The binder covers a surface of a bacterial response regulator where a strand offers its backbone for hydrogen bonding, flanked by hydrophobic side chains and an acidic helix. Every structure and binding effect described here is computed, and none is measured.

The target: MSHLKVLLVDDELDYLELMSKRLTKRGFVVTTASGGEEALRLAADNTFDAAVLDMKMPGMNGLECLRRLKEMRPLIHCIILTGHADLSDTATGFALGAFEYLVKPVHIDELVEAIVNVCSCGCLQPPPAMSGAAP

The starting design, a helical minibinder of 93 residues: GRRRRERAAYIAYKLQILIIQAEFRAAELREALRRFRAARDAAGVERRRRDFRRALIQFRYIFRRLRRHARENGLESEVHERLERFKRLLERV

Predicted complex (target, then binder):
Amino acid sequence: MSHLKVLLVDDELDYLELMSKRLTKRGFVVTTASGGEEALRLAADNTFDAAVLDMKMPGMNGLECLRRLKEMRPLIHCIILTGHADLSDTATGFALGAFEYLVKPVHIDELVEAIVNVCSCGCLQPPPAMSGAAP
Amino acid sequence: GRRRRERAAYIAYKLQILIIQAEFRAAELREALRRFRAARDAAGVERRRRDFRRALIQFRYIFRRLRRHARENGLESEVHERLERFKRLLERV
């Protein structure tokens, strides 16, 4: 179990509590924020391996939160949760450094897989040509 | 009914999002590979190797998610040529 530190940002408090409990049971260390401004305050004082950002939030939406998090913490890995999002926002998010978009409703297994994948970037694999037998 | 239309819309929307992500990561992987193969100095080689490995990991992951979604929802024929292009990209790296 990796003890990865995850910042979970969503304005729906019931969703935050539910997903925080599910992620904690999977061995993540979860900090919750109910909006973008709280997320930025937490990231200023704490380090996180990944941030999971809801796209639609009052005030500061997920893209603006992503932009400001990446300015503050360039190495933080951001995952965007989107519902019926505009496809043009997807390209913008990747230009701002989003790691992945997940389409709601997101099953806990999908979210765990995304977080593990983003945090395994330091676990290098040889190129297929180097290994000779890689699939 | 309304529920079936909503599920079909969700499946189509998720497919589009996965395609966009896969194409973005494929372009990133091709560029990272180009830069790695062109690197000449020791410091540049290590940075370029790290960038390439990260791009490869990210692309493999998104490609797997795209294939899974397409398979689970009977969409493999719709994206067949795109999936073949992605497989060929992985064979070159």

Each step makes swaps in the working design, the best binder so far, and they carry forward only if they improve it.

## Step 1

On the binder's first helix, Phe24 and Arg25 rest on target Phe94, and Arg25 hydrogen-bonds to the backbone of target Ala98 and Phe99. Leu56, on the second helix, has no steady contact. Would alanine in place of Phe24, lysine in place of Arg25 and phenylalanine in place of Leu56 make the binder better?

Probably not; it looks worse. The binder shifts, and of the three new residues only Lys25 holds the target, through the Phe99 backbone. Lost packing at positions 24 and 25 may be the cost.

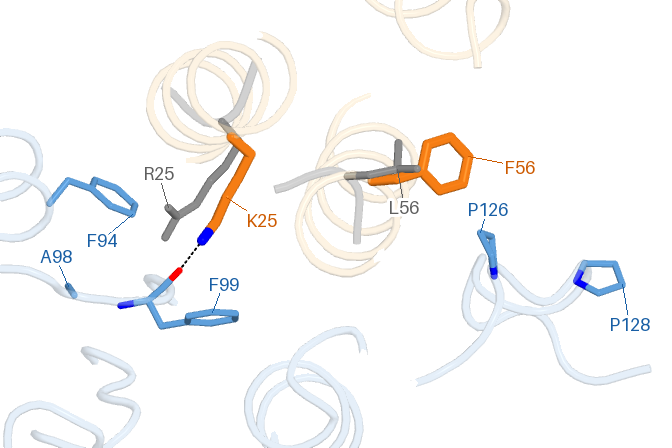
Lysine for Arg25 and phenylalanine for Leu56, with target Phe94, Ala98 and Phe99; old side chains are gray, new ones orange and target residues blue. Here and below, any dashes link polar atoms that lie close in one sampled model; a bond that most other predictions lack is treated as absent in the text.

## Step 2

Binder Gln21 bonds to the backbone of target Tyr101 and, like Phe24, touches target Phe94. Ile62, on the second helix, meets target Glu100. With asparagine in place of Gln21, histidine in place of Phe24 and phenylalanine in place of Ile62, would binding be weaker or stronger?

Stronger, by prediction, and all three swaps carry forward. Asn21 keeps the backbone bond and touches target Glu100, His24 stays on Phe94, and Phe62 spans target Phe99 and Glu100. A shorter amide and a broader ring may fit the strand better, though no swap is tested alone.

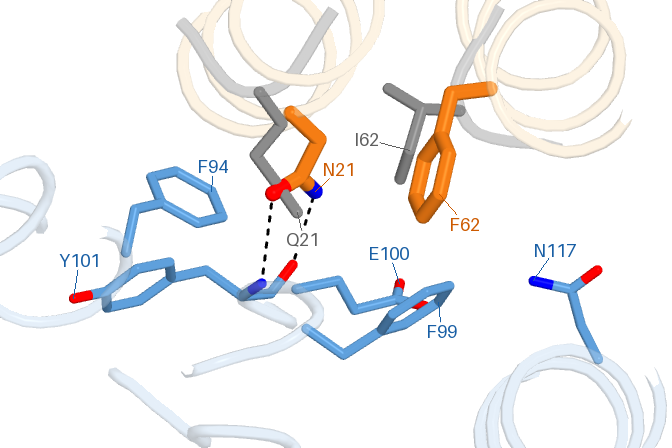
Asparagine for Gln21 and phenylalanine for Ile62, with target Phe99, Glu100 and Tyr101.

## Step 3

Binder Tyr13, on the first helix, leans on His84 in a target loop, while Glu28 and Ala43 lack steady contacts. What do aspartate in place of Tyr13, methionine in place of Glu28 and glutamate in place of Ala43 do to the interaction?

Nothing notable; the modelled interaction holds. Asp13 adds a hydrogen bond to His84, while binder Tyr10 slips off target Val103.

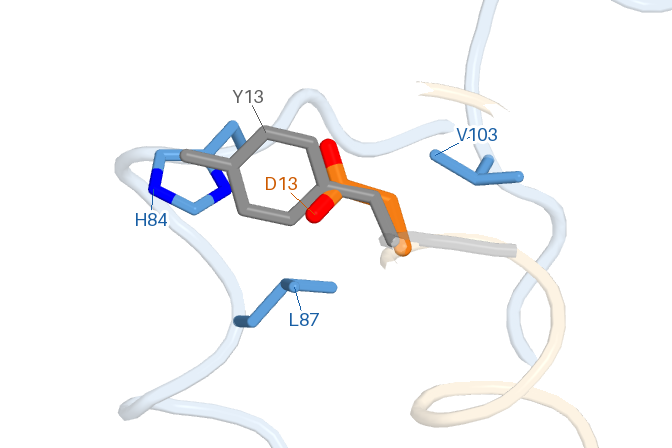
Aspartate for Tyr13, with target His84, Leu87 and Val103.

## Step 4

Now leave Ala43 alone. What do aspartate in place of Tyr13, beside target His84, and methionine in place of the noncontacting Glu28 do to binding?

Predicted binding holds steady. Asp13 again bonds to His84, perhaps only making up for the missing ring, and the omitted swap appears to matter little.

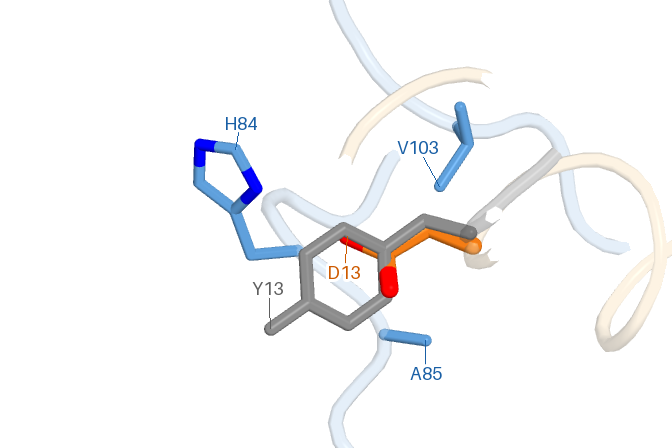
Aspartate for Tyr13, with target His84, Ala85 and Val103.

## Step 5

Binder Tyr13 touches target His84, while Arg25 lies against target Phe99 and bonds to its backbone. Which way does affinity shift with arginine in place of Tyr13 and valine in place of Arg25?

Downward, the prediction says. Arg13 moves to target Val103, and Val25 loses touch. Valine's side chain cannot hydrogen-bond, a plausible cause, though Arg13 may contribute.

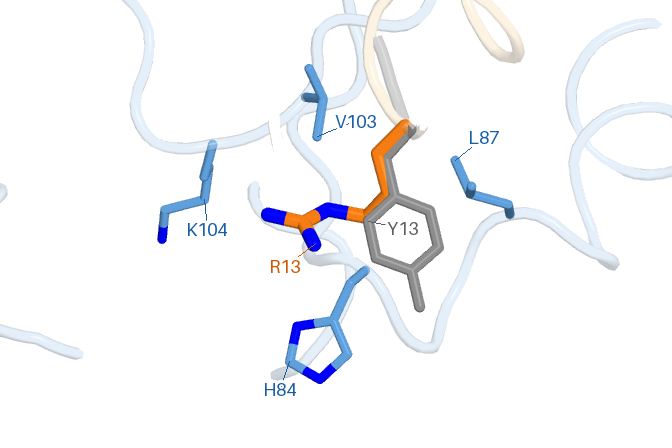
Arginine for Tyr13, with target His84 and Val103.

## Step 6

On the binder's second helix, Arg54 touches target Cys121, Phe62 covers target Phe99 and Glu100, and Arg65 forms salt bridges with target Glu100 and Glu110. Would tyrosine in place of Arg54, isoleucine in place of Phe62 and phenylalanine in place of Arg65 improve the binder?

Probably not; it looks far worse. Tyr54 reaches Phe99, but Ile62 and binder Arg25 lose it, and Phe65 merely rests on target Glu113. Taking a positive charge from this acidic patch likely accounts for part of the loss.

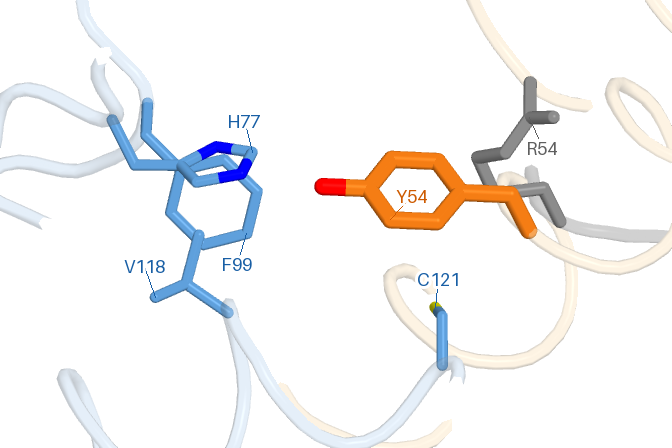
Tyrosine for Arg54, with target Phe99 and Cys121.

## Step 7

Binder Asn21 bonds to the target's Tyr101 backbone, and Phe62 lies over target Phe99 and Glu100. Would a variant with leucine in place of Asn21 and tyrosine in place of Phe62 bind weaker than the working design, or stronger?

Far weaker, as modelled. Tyr62 gains hydrogen bonds to Glu100 and the Phe99 backbone, and Leu21 nestles among target Phe94, Phe99 and Tyr101. These gains apparently cannot replace asparagine's backbone bond.

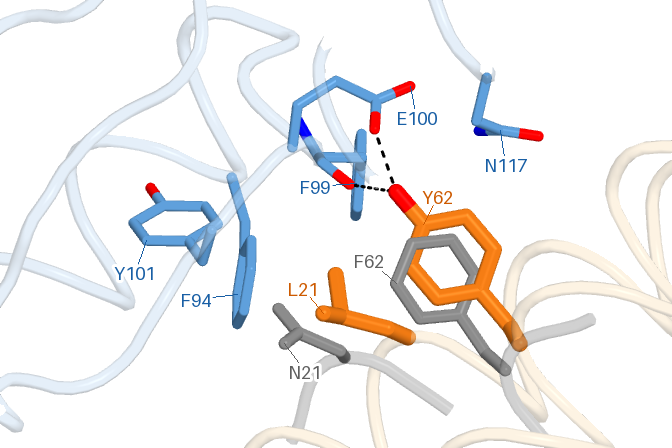
Leucine for Asn21 and tyrosine for Phe62, with target Phe99, Glu100 and Tyr101.

## Step 8

Binder Arg25 bonds to the target's Phe99 backbone, while Gln58 touches Phe99 and bonds to target Asn117. What do histidine in place of Arg25 and asparagine in place of Gln58 do to the interaction?

They tighten the predicted interaction, and both join the working design. The Phe99 contacts persist and the Asn117 bond disappears, so contacts do not explain the gain. Shorter side chains may lose less freedom on binding.

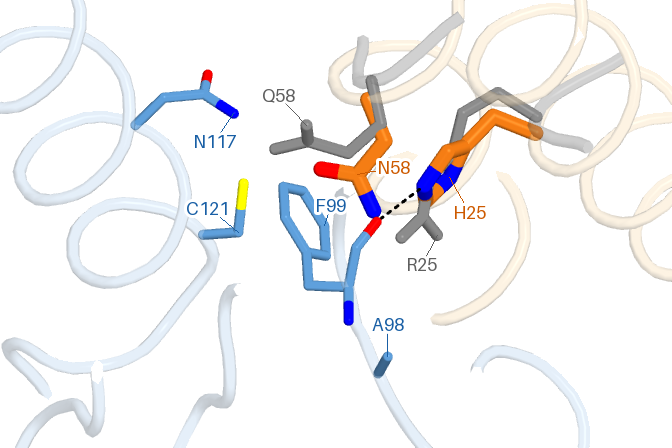
Histidine for Arg25 and asparagine for Gln58, with target Phe99 and Asn117.

## Step 9

Binder Tyr13 now bonds to target Thr82 amid His84, Ala85, Leu87 and Val103; binder Arg71 has no steady partner. What do aspartate in place of Tyr13 and glutamate in place of Arg71 do to binding?

Nothing notable is predicted. Asp13 keeps only His84 and Leu87, bonding to the histidine, which suggests that the ring's wider packing is dispensable.

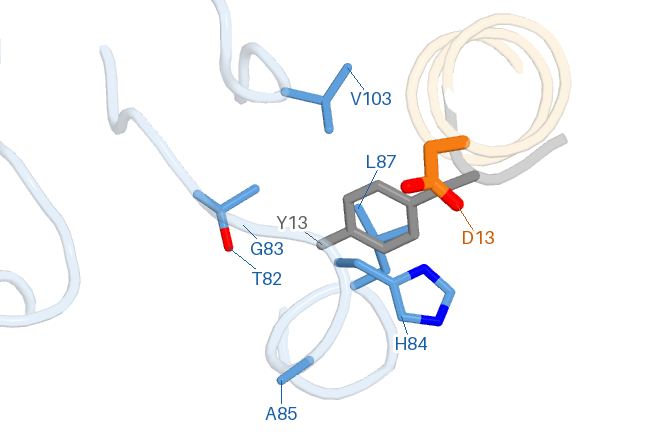
Aspartate for Tyr13, with target Thr82, His84 and Leu87.

## Step 10

Binder Asn21 sits against target Glu100 and Tyr101, whereas Arg64 now makes no lasting contact. In which direction do tyrosine in place of Asn21 and lysine in place of Arg64 move affinity?

Sharply downward, by prediction. The binder cannot be placed reliably, so there are no new contacts to read. The ring may be too bulky beside the strand.

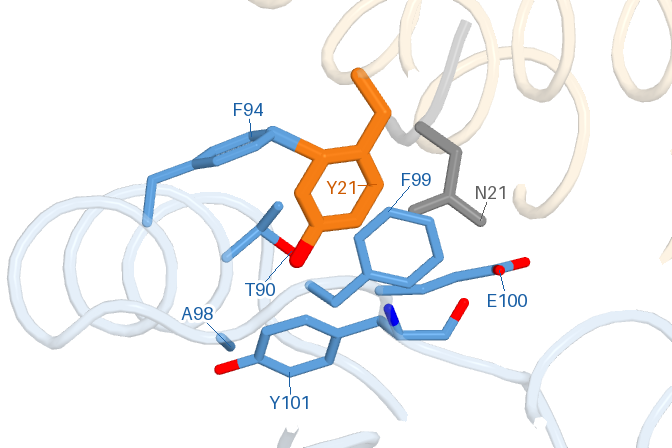
Tyrosine for Asn21, with target Phe94, Glu100 and Tyr101.

## Step 11

Binder Tyr13 lies along the target's His84 loop, Ile57 grazes target Cys121, and Arg85, on the binder's third helix, has no steady contact. Would aspartate in place of Tyr13, alanine in place of Ile57 and glutamate in place of Arg85 make a better binder?

Probably not; it looks unchanged. Asp13 bonds to His84 again and Ala57 meets target Cys123, contacts that seem peripheral.

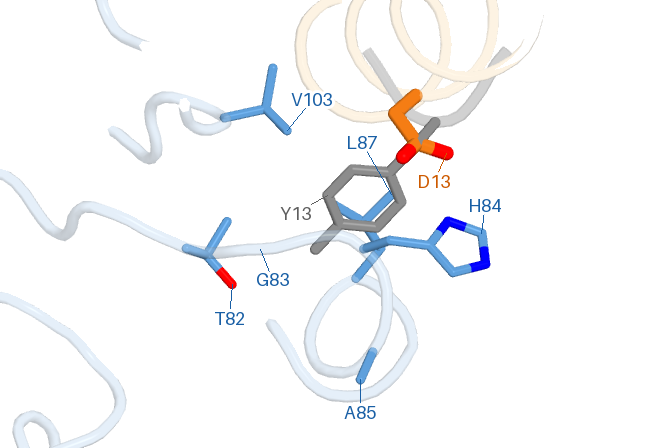
Aspartate for Tyr13, with target His84, Ala85 and Leu87.

## Step 12

Binder Tyr13 bonds to target Thr82, and a turn along the helix Ile17 presses on target Leu87, Tyr101 and Val103. Is binding weaker or stronger with phenylalanine in place of Tyr13 and asparagine in place of Ile17?

Much weaker, the prediction says. Phe13 loses Thr82, but so does aspartate without harm. Suspicion falls on Asn17: although it bonds to the Tyr101 backbone, it puts a polar amide among hydrophobic neighbours.

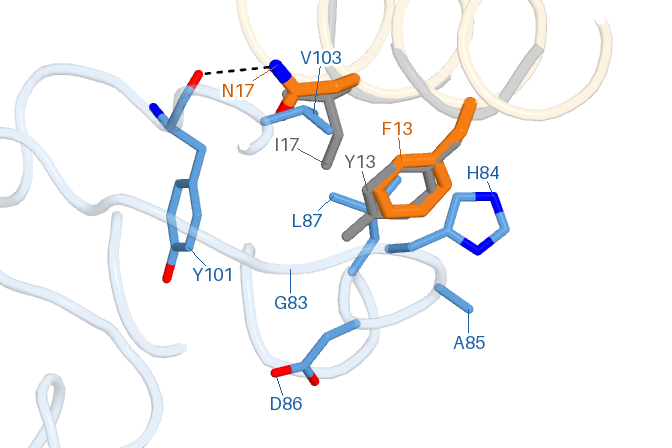
Phenylalanine for Tyr13 and asparagine for Ile17, with target Leu87, Tyr101 and Val103.

## Step 13

Binder Tyr13 covers the target's His84 loop, His24 touches target Phe94, and Tyr61 rests on target Glu113 and Asn117. What happens to the interaction with leucine in place of Tyr13 and arginine in place of both His24 and Tyr61?

It is expected to hold. Leu13 retains much of the packing, Arg24 keeps Phe94 and Arg61 keeps Asn117, so these sites seem to accept other sizeable side chains. Binder Arg68 loses its salt bridge to Glu113 at no evident cost.

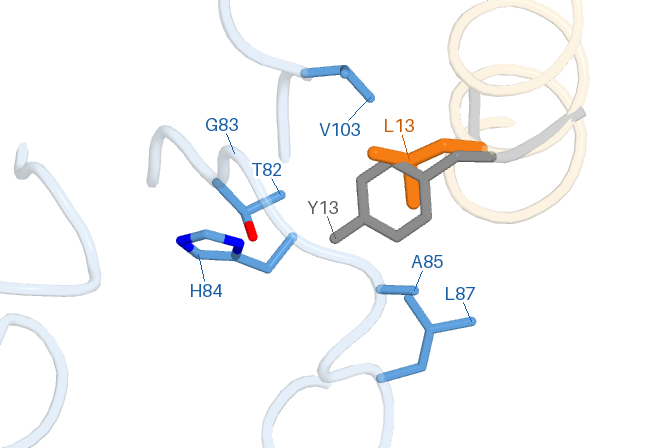
Leucine for Tyr13, with target His84, Ala85 and Val103.

## Step 14

Binder Gln16 and Ile20 both touch target Leu87, and Ile20 also reaches target Thr90. What do lysine in place of Gln16 and alanine in place of Ile20 do to binding?

Computed binding stays level. Both release Leu87 while Ala20 keeps Thr90, so this edge probably contributes little.

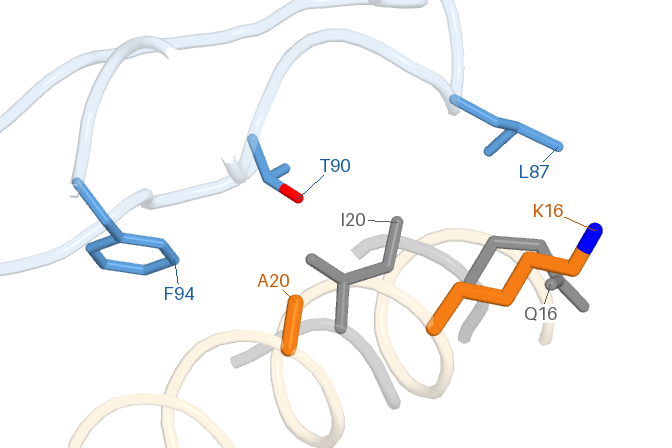
Lysine for Gln16 and alanine for Ile20, with target Leu87 and Thr90.

## Step 15

Neither Glu28 nor Glu46 of the binder steadily touches the target. Which way does affinity go with methionine in place of Glu28 and alanine in place of Glu46?

Neither way; predicted affinity is about the same, presumably because the new residues also stay off the interface.

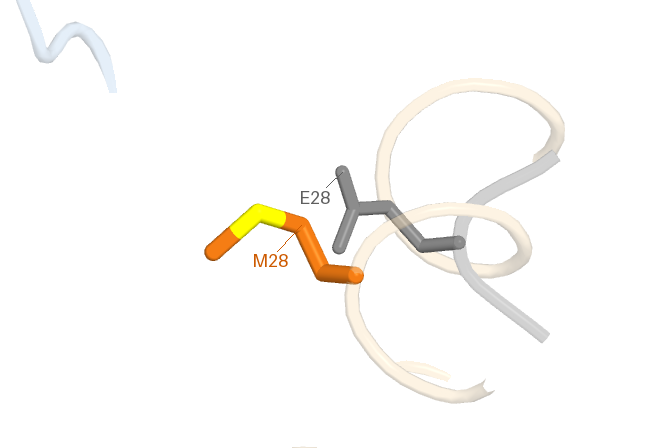
Methionine for Glu28, with no target residue close enough to draw.

## Step 16

Binder Tyr10 lies on target Val103 and Pro105, bonding to the proline's backbone. His24 meets target Phe94, and Tyr61 meets target Glu113 and Asn117. Would leucine in place of Tyr10, glycine in place of His24 and serine in place of Tyr61 help?

Probably not; the design looks far worse. Leu10 moves to target His84, Gly24 only brushes Phe94, and Ser61 loses contact. Any of these losses could matter, and glycine may also destabilize the helix.

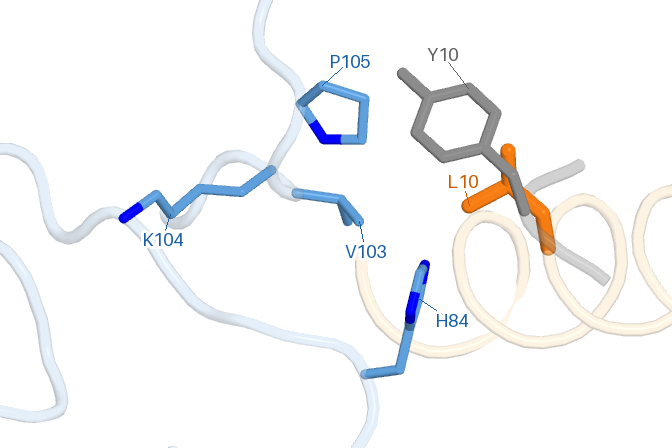
Leucine for Tyr10, with target His84, Val103 and Pro105.

## Step 17

Binder Asn21 holds the target's Tyr101 backbone, and Arg68 pairs with target Glu113. Would leucine in place of each give weaker or stronger binding?

Far weaker, as computed. Both polar links vanish, with Leu21 resting on target Phe94 and Glu100. Since step 13 tolerates losing that salt bridge, position 21 is the likelier cause.

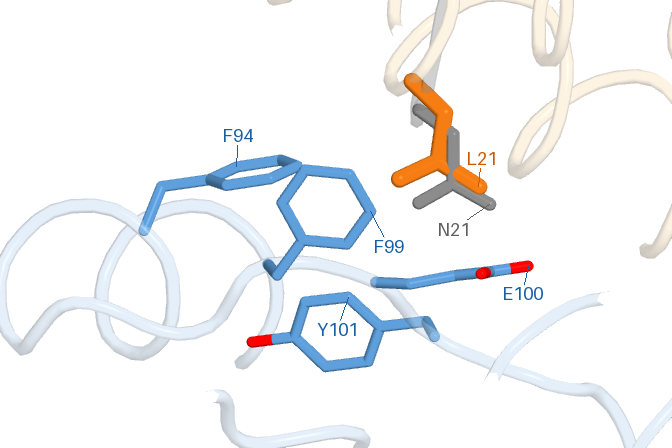
Leucine for Asn21, with target Phe94, Glu100 and Tyr101.

## Step 18

Consider serine in place of Asn21, the partner of target Tyr101, and isoleucine in place of Tyr61, which touches target Glu113 and Asn117. Where does affinity go?

Predicted affinity drops steeply. Ser21 touches only target Phe94, Ile61 keeps only Asn117, and binder Arg65 trades target Glu110 for Glu113. Serine is polar but may be too short to reach the strand.

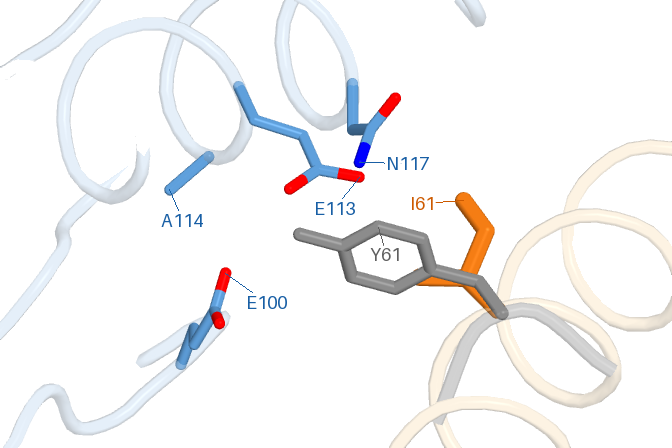
Isoleucine for Tyr61, with target Glu113 and Asn117.

## Step 19

Binder Ile20 touches target Leu87 and Thr90, next to Asn21 and its backbone bond. What do alanine in place of Ile20 and serine in place of Asn21 do to binding?

They greatly weaken modelled binding. Ala20 skims target Thr90 and Phe94, Ser21 leaves the strand for Phe94, and binder Tyr10 loses its bond to target Pro105. Alanine is tolerated in step 14, which points to the serine.

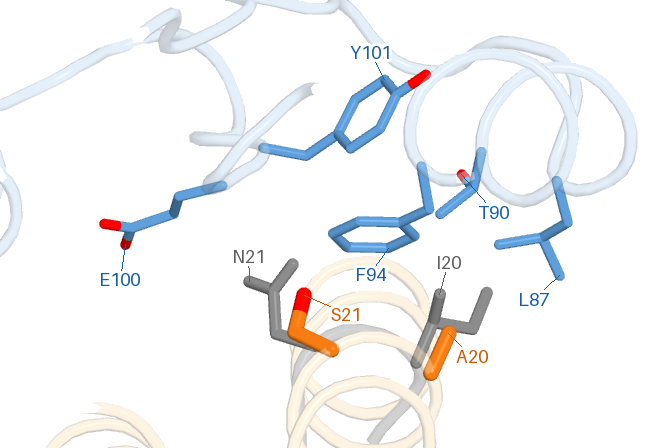
Alanine for Ile20 and serine for Asn21, with target Thr90, Phe94 and Tyr101.

## What this target wants

The best design comes from step 8 and is predicted to be far better than the start. It carries Asn21, His24, His25, Asn58 and Phe62.

Its sequence: GRRRRERAAYIAYKLQILIINAEHHAAELREALRRFRAARDAAGVERRRRDFRRALINFRYFFRRLRRHARENGLESEVHERLERFKRLLERV

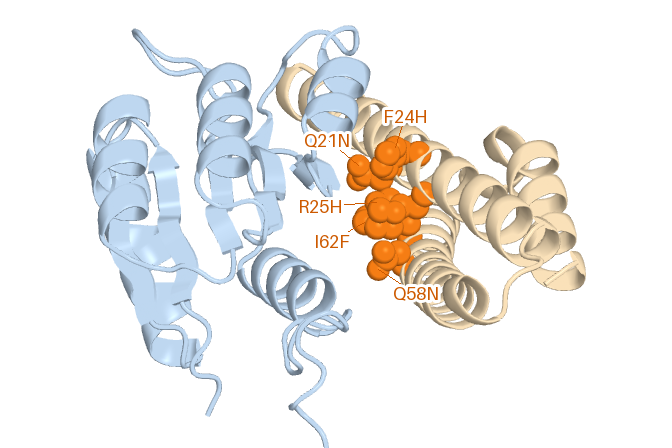
The final complex, with the target pale blue, the binder pale orange and side chains that differ from the start as orange spheres.

The predictions favor side chains that hydrogen-bond to the target's backbone: asparagine at binder position 21 for target Tyr101, and histidine at 25 for target Phe99. Around these, they favor hydrophobic Ile17 against target Leu87 and Val103, Tyr10 on target Pro105, Phe62 and a compact Asn58 on target Phe99, a sizeable residue at 24 over target Phe94, and positive Arg65 between target Glu100 and Glu110.

Because the swaps come in groups, these preferences are inferred, most firmly at binder position 21, where every variant with leucine, serine or tyrosine fares far worse. The predictions also disfavor a polar residue at 17, a tiny one at 24, valine at 25 and loss of the charge at 65. Binder positions 13, 16 and 20 tolerate some change, and swaps away from the interface bring no predicted gain.